# Shaping a minibinder against a polyketide cyclase/dehydrase

The target, a polyketide cyclase/dehydrase from Actinomycetes: MTVPIDPAEFLVTIKPKHTMYQTTVLDADPDTVWAEIRNVLNLVKILFGDTVGNSHWVDGGSPELVPSRYEFTMLQNQGLVQQEVAGRNEVDRSLTYRTLAPVLCLYDYVATYRVFPVTNEPGRSFLEYRREFMVTDDAAPEIVQGLMAMMDNQISVVRDYFAPPQQ

The starting minibinder, 77 residues long: MDEEVKKILKRLKKPVLEALMILYMFMPKKNKKKLQKKFIKEHSDLNEEEVEIAYEEITKELEKDPEKAKKIFKELR

A model of the two together, with the target as the first chain:
């Protein structure tokens, strides 16, 4: 005989997932943008700049293979980030990646980015960046807020990277 | 560290200081300043001048030696 699941107990065991959604216009055509960021390690270097080190493919991974695993370190080898390209669609110009192990208070992190054309503006693109993740139960609110603020800012980092050089 | 600067830094909660160090670690150098100052303002009672002082001192110590900076800020508590 199976015991009915108490709805309250079921809801307690399902932890809420955080979602983030950012967009920007980029000052480059979709093929130019995609040619660069279809290799997720190029995006990693854009997002983190001078703080990322030793980014490389692991376990037989490569820029072309799906699934494909990679890793990188943050600030003077202070932490290892291990990730996997879970999907890439060349027609949609989209890529999904996920974190294989917790990073700080974040876990079960999955993200998808997609590059769209902008109607009647062939030299511009529209970038869509969606993230989902879980937060550990003991995370300080200010740390979560800081990480989310950092991820919000990353869309501007990408926009600035593709902006024309200032004179 | 100047005693007036120590007083300002002590008004930042420990998780706020930790978040600022994480932001320094994860963000490109040219993108850090505006976000970190906004974060200090939003998560403290500091005024504009005090925010600038806190940002400058935190950044200075992290640029010198990140591991030493972590110890210094921990001891302020």
């Amino acid at each position: 005989m199976t015991v009915p699941i108490d709805p309250a107990e079921f809801l307690v065991t399902i932890k809420p997932k955080h979602t983030m959604y950012q967009t920007t216009v980029l000052d480059a055509d979709p093929d130019t943008v995609w040619a660069e960021i279809r290799n997720v390690l190029n995006l990693v270097k854009i997002l983190f700049g001078d703080t990322v080190g030793n980014s490389h493919w692991v376990d037989g991974g490569s820029p072309e293979l799906v699934p494909s695993r990679y890793e990188f370190t943050m600030l003077q080898n202070q932490g290892l980030v291990q990730q996997e390209v879970a999907g890439r669609n060349e027609v949609d110009r989209s890529l999904t990646y996920r974190t294989l192990a917790p990073v700080l208070c974040l876990y079960d992190y999955v993200a998808t980015y997609r590059v769209f054309p902008v109607t009647n503006e062939p030299g511009r693109s529209f970038l869509e960046y969606r993230r989902e993740f879980m937060v550990t139960d003991d995370a300080a609110p200010e740390i979560v807020q800081g990480l989310m603020a950092m991820m919000d800012n990353q869309i501007s980092v990408v926009r600035d990277y593709f902006a024309p050089p200032q004179q | 560290m100047d005693e007036e600067v120590k007083k300002i830094l002590k008004r930042l909660k420990k998780p706020v200081l930790e978040a600022l160090m994480i932001l320094y670690m994860f963000m490109p150098k040219k993108n850090k300043k505006k976000l970190q100052k906004k974060f200090i303002k939003e998560h403290s009672d500091l005024n504009e001048e005090e925010v600038e002082i806190a940002y400058e001192e935190i950044t200075k110590e992290l640029e010198k030696d990140p591991e030493k900076a972590k110890k210094i800020f921990k001891e302020l508590r």

The site combines a helical stretch of the target, from Glu142 to Asp160, with a largely nonpolar patch that includes Leu47, Phe48, Met74 and Leu104. Polar loop residues such as Thr51 and Gln76 lie alongside. The binder presents its helices 2 and 3 and the loop that joins them.

All structures and binding outcomes here are predicted by computation, not measured. Each trial makes one or two substitutions in the reference, meaning the best design so far, and is compared with it.

## The two helices and their connecting loop

Trial 1 changes binder Phe39 to Gly and Pro66 to Ala. In comparison to the reference, this binder shows a large predicted loss of affinity. Phe39, in helix 3, lies against target Gln145 and Gly146, while Pro66, in helix 5, only grazes target Leu75. The variant cannot be placed on the target reliably. Glycine removes a broad ring and tends to destabilize helices, which makes it the likelier cause, but this trial cannot separate the substitutions.

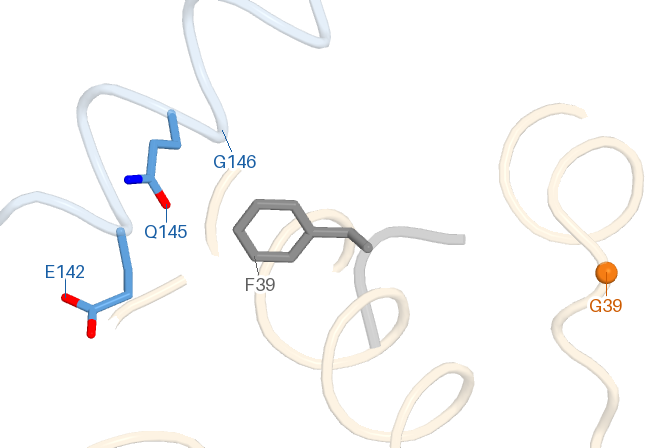
Phe39 to Gly, laid onto the earlier design's pose near target Glu142, Gln145 and Gly146, with the old side chain gray, the new one orange and target residues blue. The close-ups each come from a single predicted structure, whose polar contacts are dashed; the text counts only contacts that most of the models share.

Trial 2 changes Val16 to Lys and Ile22 to Tyr, both in helix 2. The predicted effect on affinity is strongly detrimental. In the reference, Val16 touches target Glu142 and Ile22 touches target Leu104, whereas the variant has no dependable binding position. Lysine might have paired with the glutamate, but both replacements are longer and more polar, and either could disturb a close fit.

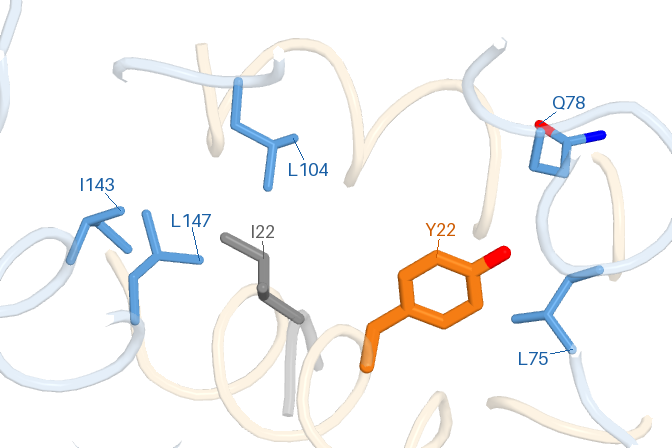
Ile22 to Tyr, with target Leu75, Gln78, Leu104, Ile143 and Leu147.

Trial 3 changes Phe26 to Met. Following this substitution, the binder is predicted to bind more tightly. From the connecting loop, Phe26 reaches target Phe48, Met74, Leu104 and Met150. Met26 keeps the contacts with both methionines and adds a backbone hydrogen bond to target Thr51, although binder Tyr24 leaves target Leu75. A flexible nonpolar chain may let the loop settle better than a rigid ring does. This variant becomes the reference.

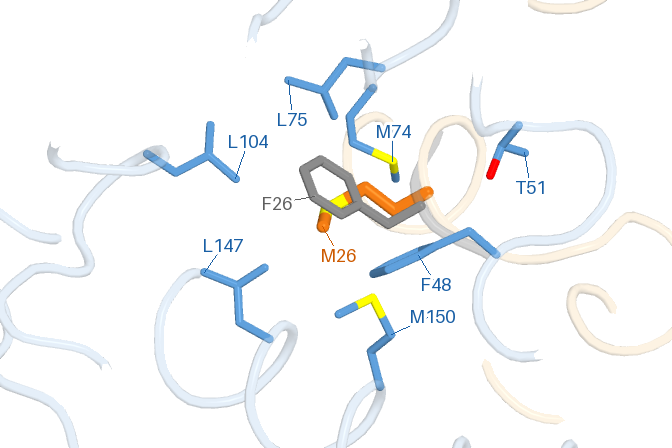
Phe26 to Met, with target Phe48, Thr51, Met74, Leu75, Leu104, Leu147 and Met150.

Trial 4 changes Phe39 to Ala. With it included, the binder is expected to fall far short of the reference. The ring's contact with target Gln145 and Gly146 is given up, and again no reliable complex emerges. Alanine suits helices, so the missing bulk is the better explanation, and it could account for trial 1 too. Target Gly146 has no side chain, leaving a flat surface that a ring can cover but a methyl group probably cannot.

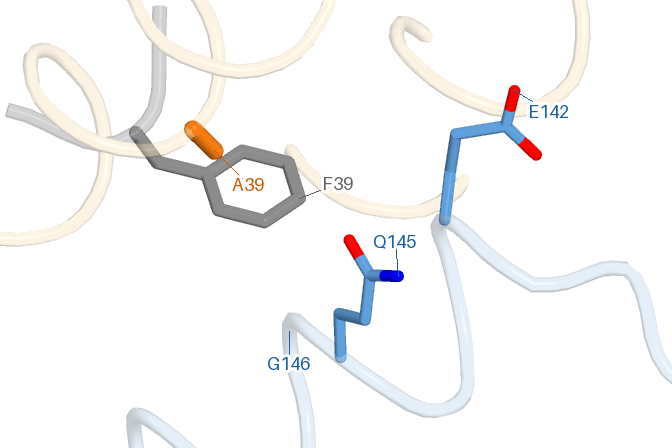
Phe39 to Ala, with target Glu142, Gln145 and Gly146.

Trial 5 changes Met25 to Gly and Leu35 to Val. Relative to the reference, this binder shows a predicted gain in affinity. Met25, at the end of helix 2, rests against target Leu75 and Gln76, whereas Gly25 forms a backbone hydrogen bond to target Thr51. In helix 3, Leu35 touches target Ala149 and Val35 touches Asn153 instead.

The neighbours adjust as well. Binder Met21 gains a backbone hydrogen bond to target Gln76, Leu23 reaches Gly146, and Met26 meets Phe48 while giving up its bond to Thr51. Binder Ile22 and Met27 lose target Leu104 and Asn153, respectively. Smaller side chains may allow closer seating, though neither substitution can be credited alone. Both join Met26 in the new reference.

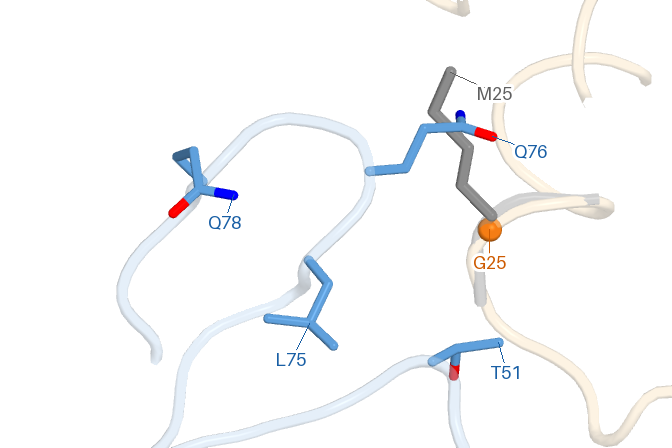
Met25 to Gly, with target Thr51, Leu75, Gln76 and Gln78.

## The loop and the nonpolar patch

Trial 6 changes Met27 to Phe. The computed effect on affinity is severely detrimental. Met27, in the loop, touches target Met150, and the ring extends that contact to Asn153, Gln154 and Val157. Binder Pro28 also gains target Gly49, but Phe39 loses Gln145. The ring may be wedging helix 3 out of place while covering polar amides it cannot hydrogen bond with. A wider contact area need not make a better interface.

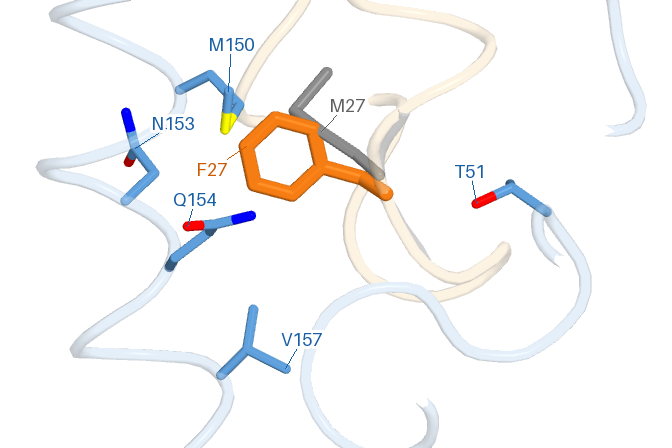
Met27 to Phe, with target Thr51, Met150, Asn153, Gln154 and Val157.

Trial 7 changes Pro28 to Leu. Afterwards, the binder is predicted to bind about as tightly as the reference. Pro28 sits in the loop against target Leu47, Phe48 and Val157, and leucine keeps the latter two. Binder Met21 loses its hydrogen bond to target Gln76, while Met26 regains one to Thr51 and leaves Phe48. Either nonpolar residue seems to suit this spot, with the small shifts balancing out. The reference keeps proline.

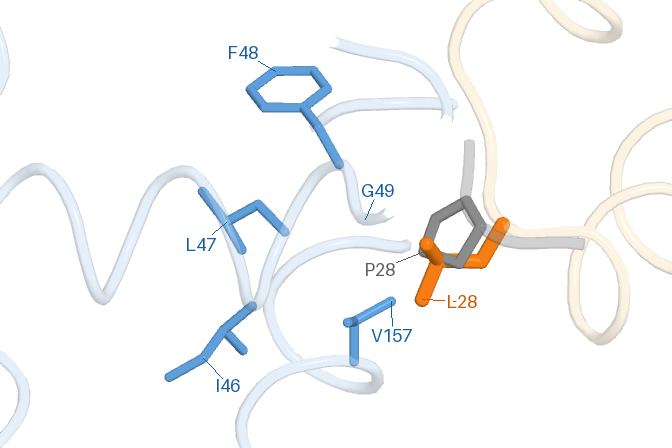
Pro28 to Leu, with target Ile46, Leu47, Phe48, Gly49 and Val157.

Trial 8 combines Met21 to Lys with Pro28 to Leu. Carrying both, the binder is expected to underperform the reference by a wide margin. In the reference, Met21 of helix 2 bonds to target Gln76 through its backbone and Pro28 meets the nonpolar patch. The variant finds no credible placement. Since Leu28 alone is tolerated, Lys21 or the combination is implicated. Lysine could make the same backbone bond, so the contacts do not explain the loss.

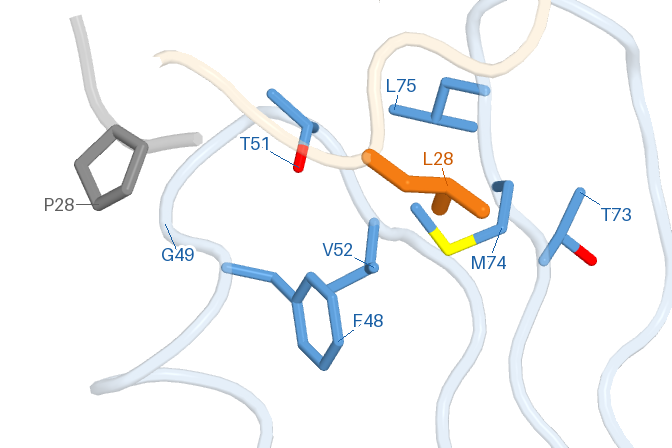
Pro28 to Leu, laid onto the earlier design's pose, with target Phe48, Gly49, Thr51, Val52, Thr73, Met74 and Leu75.

## Around the target's polar residues

Trial 9 changes Lys32 to Arg. Compared with the reference, this binder shows essentially no change in predicted affinity. Lys32, in helix 3, only brushes target Thr51, and arginine makes no lasting contact. Elsewhere, contacts are traded: binder Met21 loses its bond to target Gln76, for example, while Tyr24 comes to rest there. The charge is preserved at a position that appears to contribute little, and the reference stands.

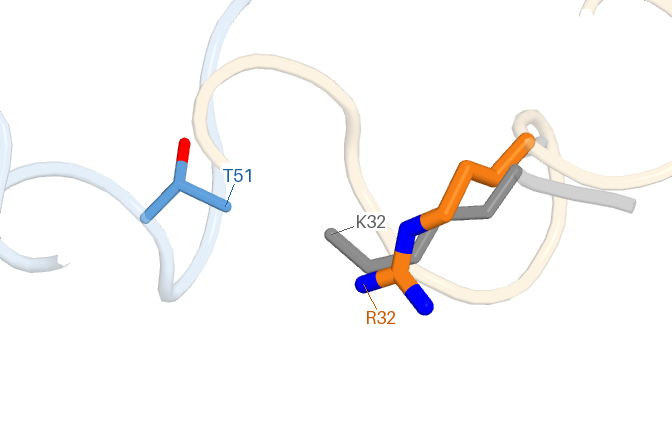
Lys32 to Arg, with target Thr51.

Trial 10 changes Glu67 to Asp. No effect on affinity is expected. From helix 5, either acid makes only glancing contact with target Gln76, so shortening the chain presumably costs nothing. Glu67 stays.

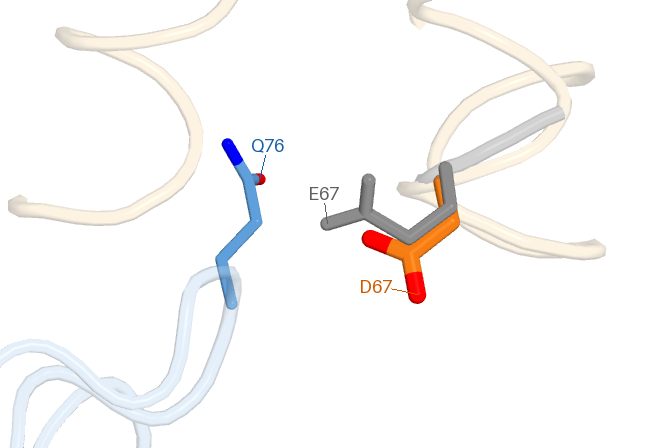
Glu67 to Asp, with target Gln76.

Trial 11 changes Gly25 to Pro. Following this substitution, the binder is predicted to bind far less tightly. Proline touches target Gln76, but the backbone hydrogen bond to Thr51 disappears. Binder Met21 also loses its bond to Gln76, and Met26 and Pro28 lose target Phe48 and Leu47, respectively, with only minor gains elsewhere. Proline has no amide hydrogen and restricts the backbone, so it probably prevents a local geometry open to both glycine and methionine.

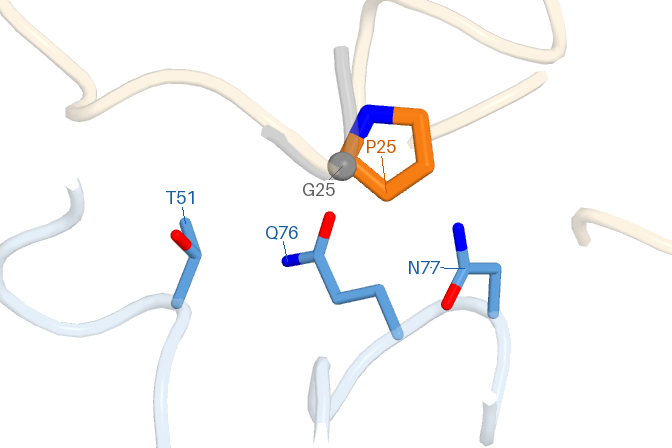
Gly25 to Pro, with target Thr51, Gln76 and Asn77.

Trial 12 changes Lys30 to Ala. With this substitution, the binder is expected to track the reference closely. Lys30, in helix 3, just reaches target Asp160, and alanine does not. Opposite charges in such loose contact apparently add little. The reference is unchanged.

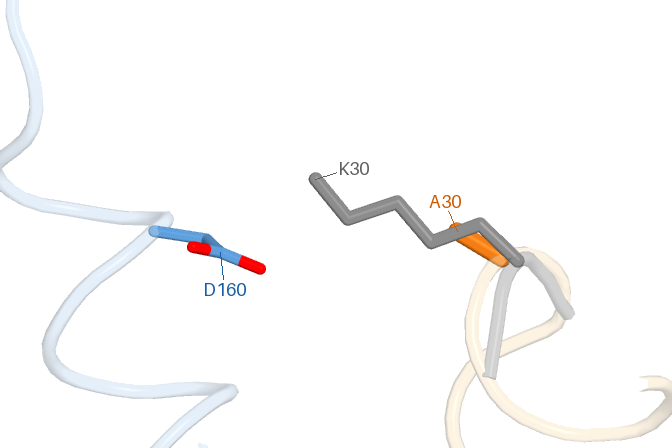
Lys30 to Ala, with target Asp160.

Trial 13 changes Lys13 to Leu. Against the reference, this binder shows no appreciable change in computed affinity. Lys13, in the loop before helix 2, forms a salt bridge with target Glu142, which leucine merely skims. Water competes well for exposed charges, which may be why the bridge is dispensable. Lys13 remains.

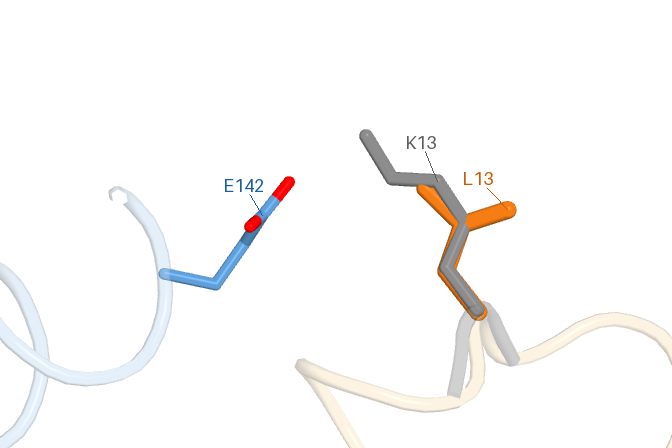
Lys13 to Leu, with target Glu142.

## Helix 2, the loop and nearby lysines

Trial 14 pairs Leu17 to Tyr with Pro28 to Leu. The predicted effect on affinity is detrimental. Neither residue at position 17, in helix 2, keeps contact with the target. Leu28 again holds target Phe48 and Val157 without Leu47, and the surrounding shifts largely resemble those of trial 7. This points to Tyr17 or the pairing, perhaps through the binder's own packing, since the contacts offer no clear explanation.

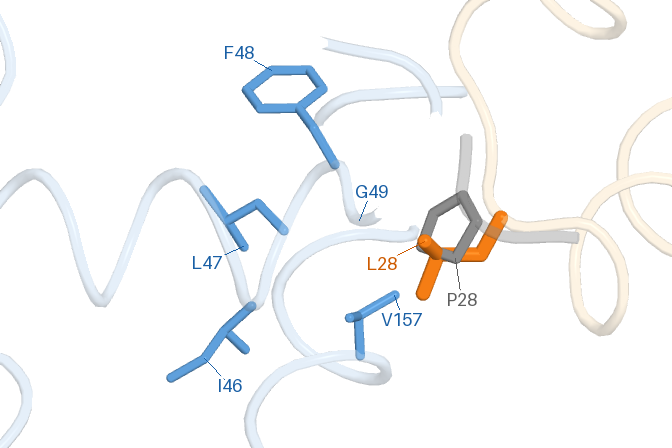
Pro28 to Leu, with target Ile46, Leu47, Phe48, Gly49 and Val157.

Trial 15 changes Lys30 to Glu and Lys70 to Ala. Following these substitutions, the binder is predicted to bind about as tightly as the reference. The faint contacts of Lys30 with target Asp160 and of Lys70, in helix 5, with target Asn77 both vanish. Even a charge reversal near Asp160 appears tolerated, which agrees with trial 12. Neither substitution is kept.

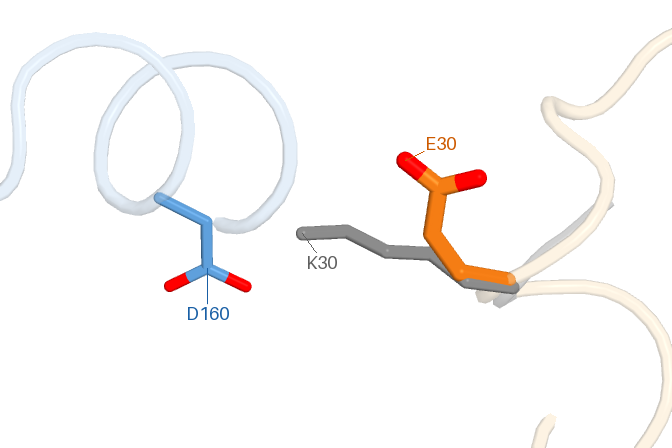
Lys30 to Glu, with target Asp160.

## What the target wants

The best design is the one from trial 5, carrying Met25 to Gly, Phe26 to Met and Leu35 to Val. Its interface is modelled with confidence, and it is predicted to bind more tightly than the starting design.

Its sequence: MDEEVKKILKRLKKPVLEALMILYGMMPKKNKKKVQKKFIKEHSDLNEEEVEIAYEEITKELEKDPEKAKKIFKELR

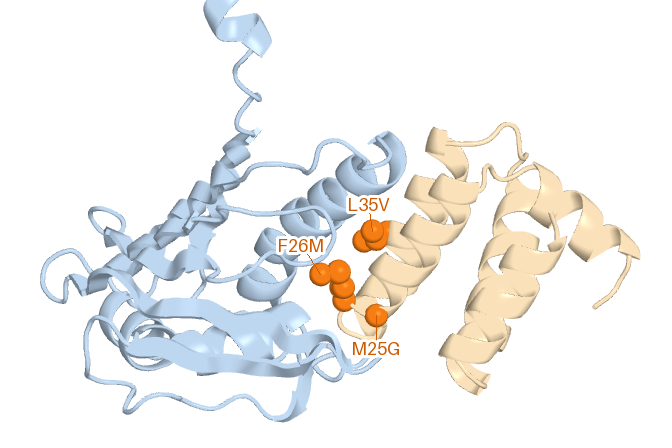
The final complex, with the target pale blue, the binder pale orange and side chains that differ from the start as orange spheres.

The predictions favor a large side chain, here phenylalanine, at binder position 39 over target Gln145 and Gly146. In the loop they favor flexible methionines over rings, with Met26 against target Phe48, Met74, Leu147 and Met150, and Met27 against Met150. Position 28 accepts nonpolar proline or leucine beside target Phe48 and Val157. Gly25 and Val35 are favored as a pair, with the backbone at 25 free to bond to target Thr51.

The predictions argue against shrinking Phe39, placing proline at 25 or putting phenylalanine at 27. Lys16 with Tyr22 also fares poorly, as does Lys21 or Tyr17 alongside Leu28. The charged residues at binder positions 13, 30, 32, 67 and 70 tolerate the substitutions tried, so the predicted affinity seems to rest mainly on nonpolar fit and a well-seated backbone.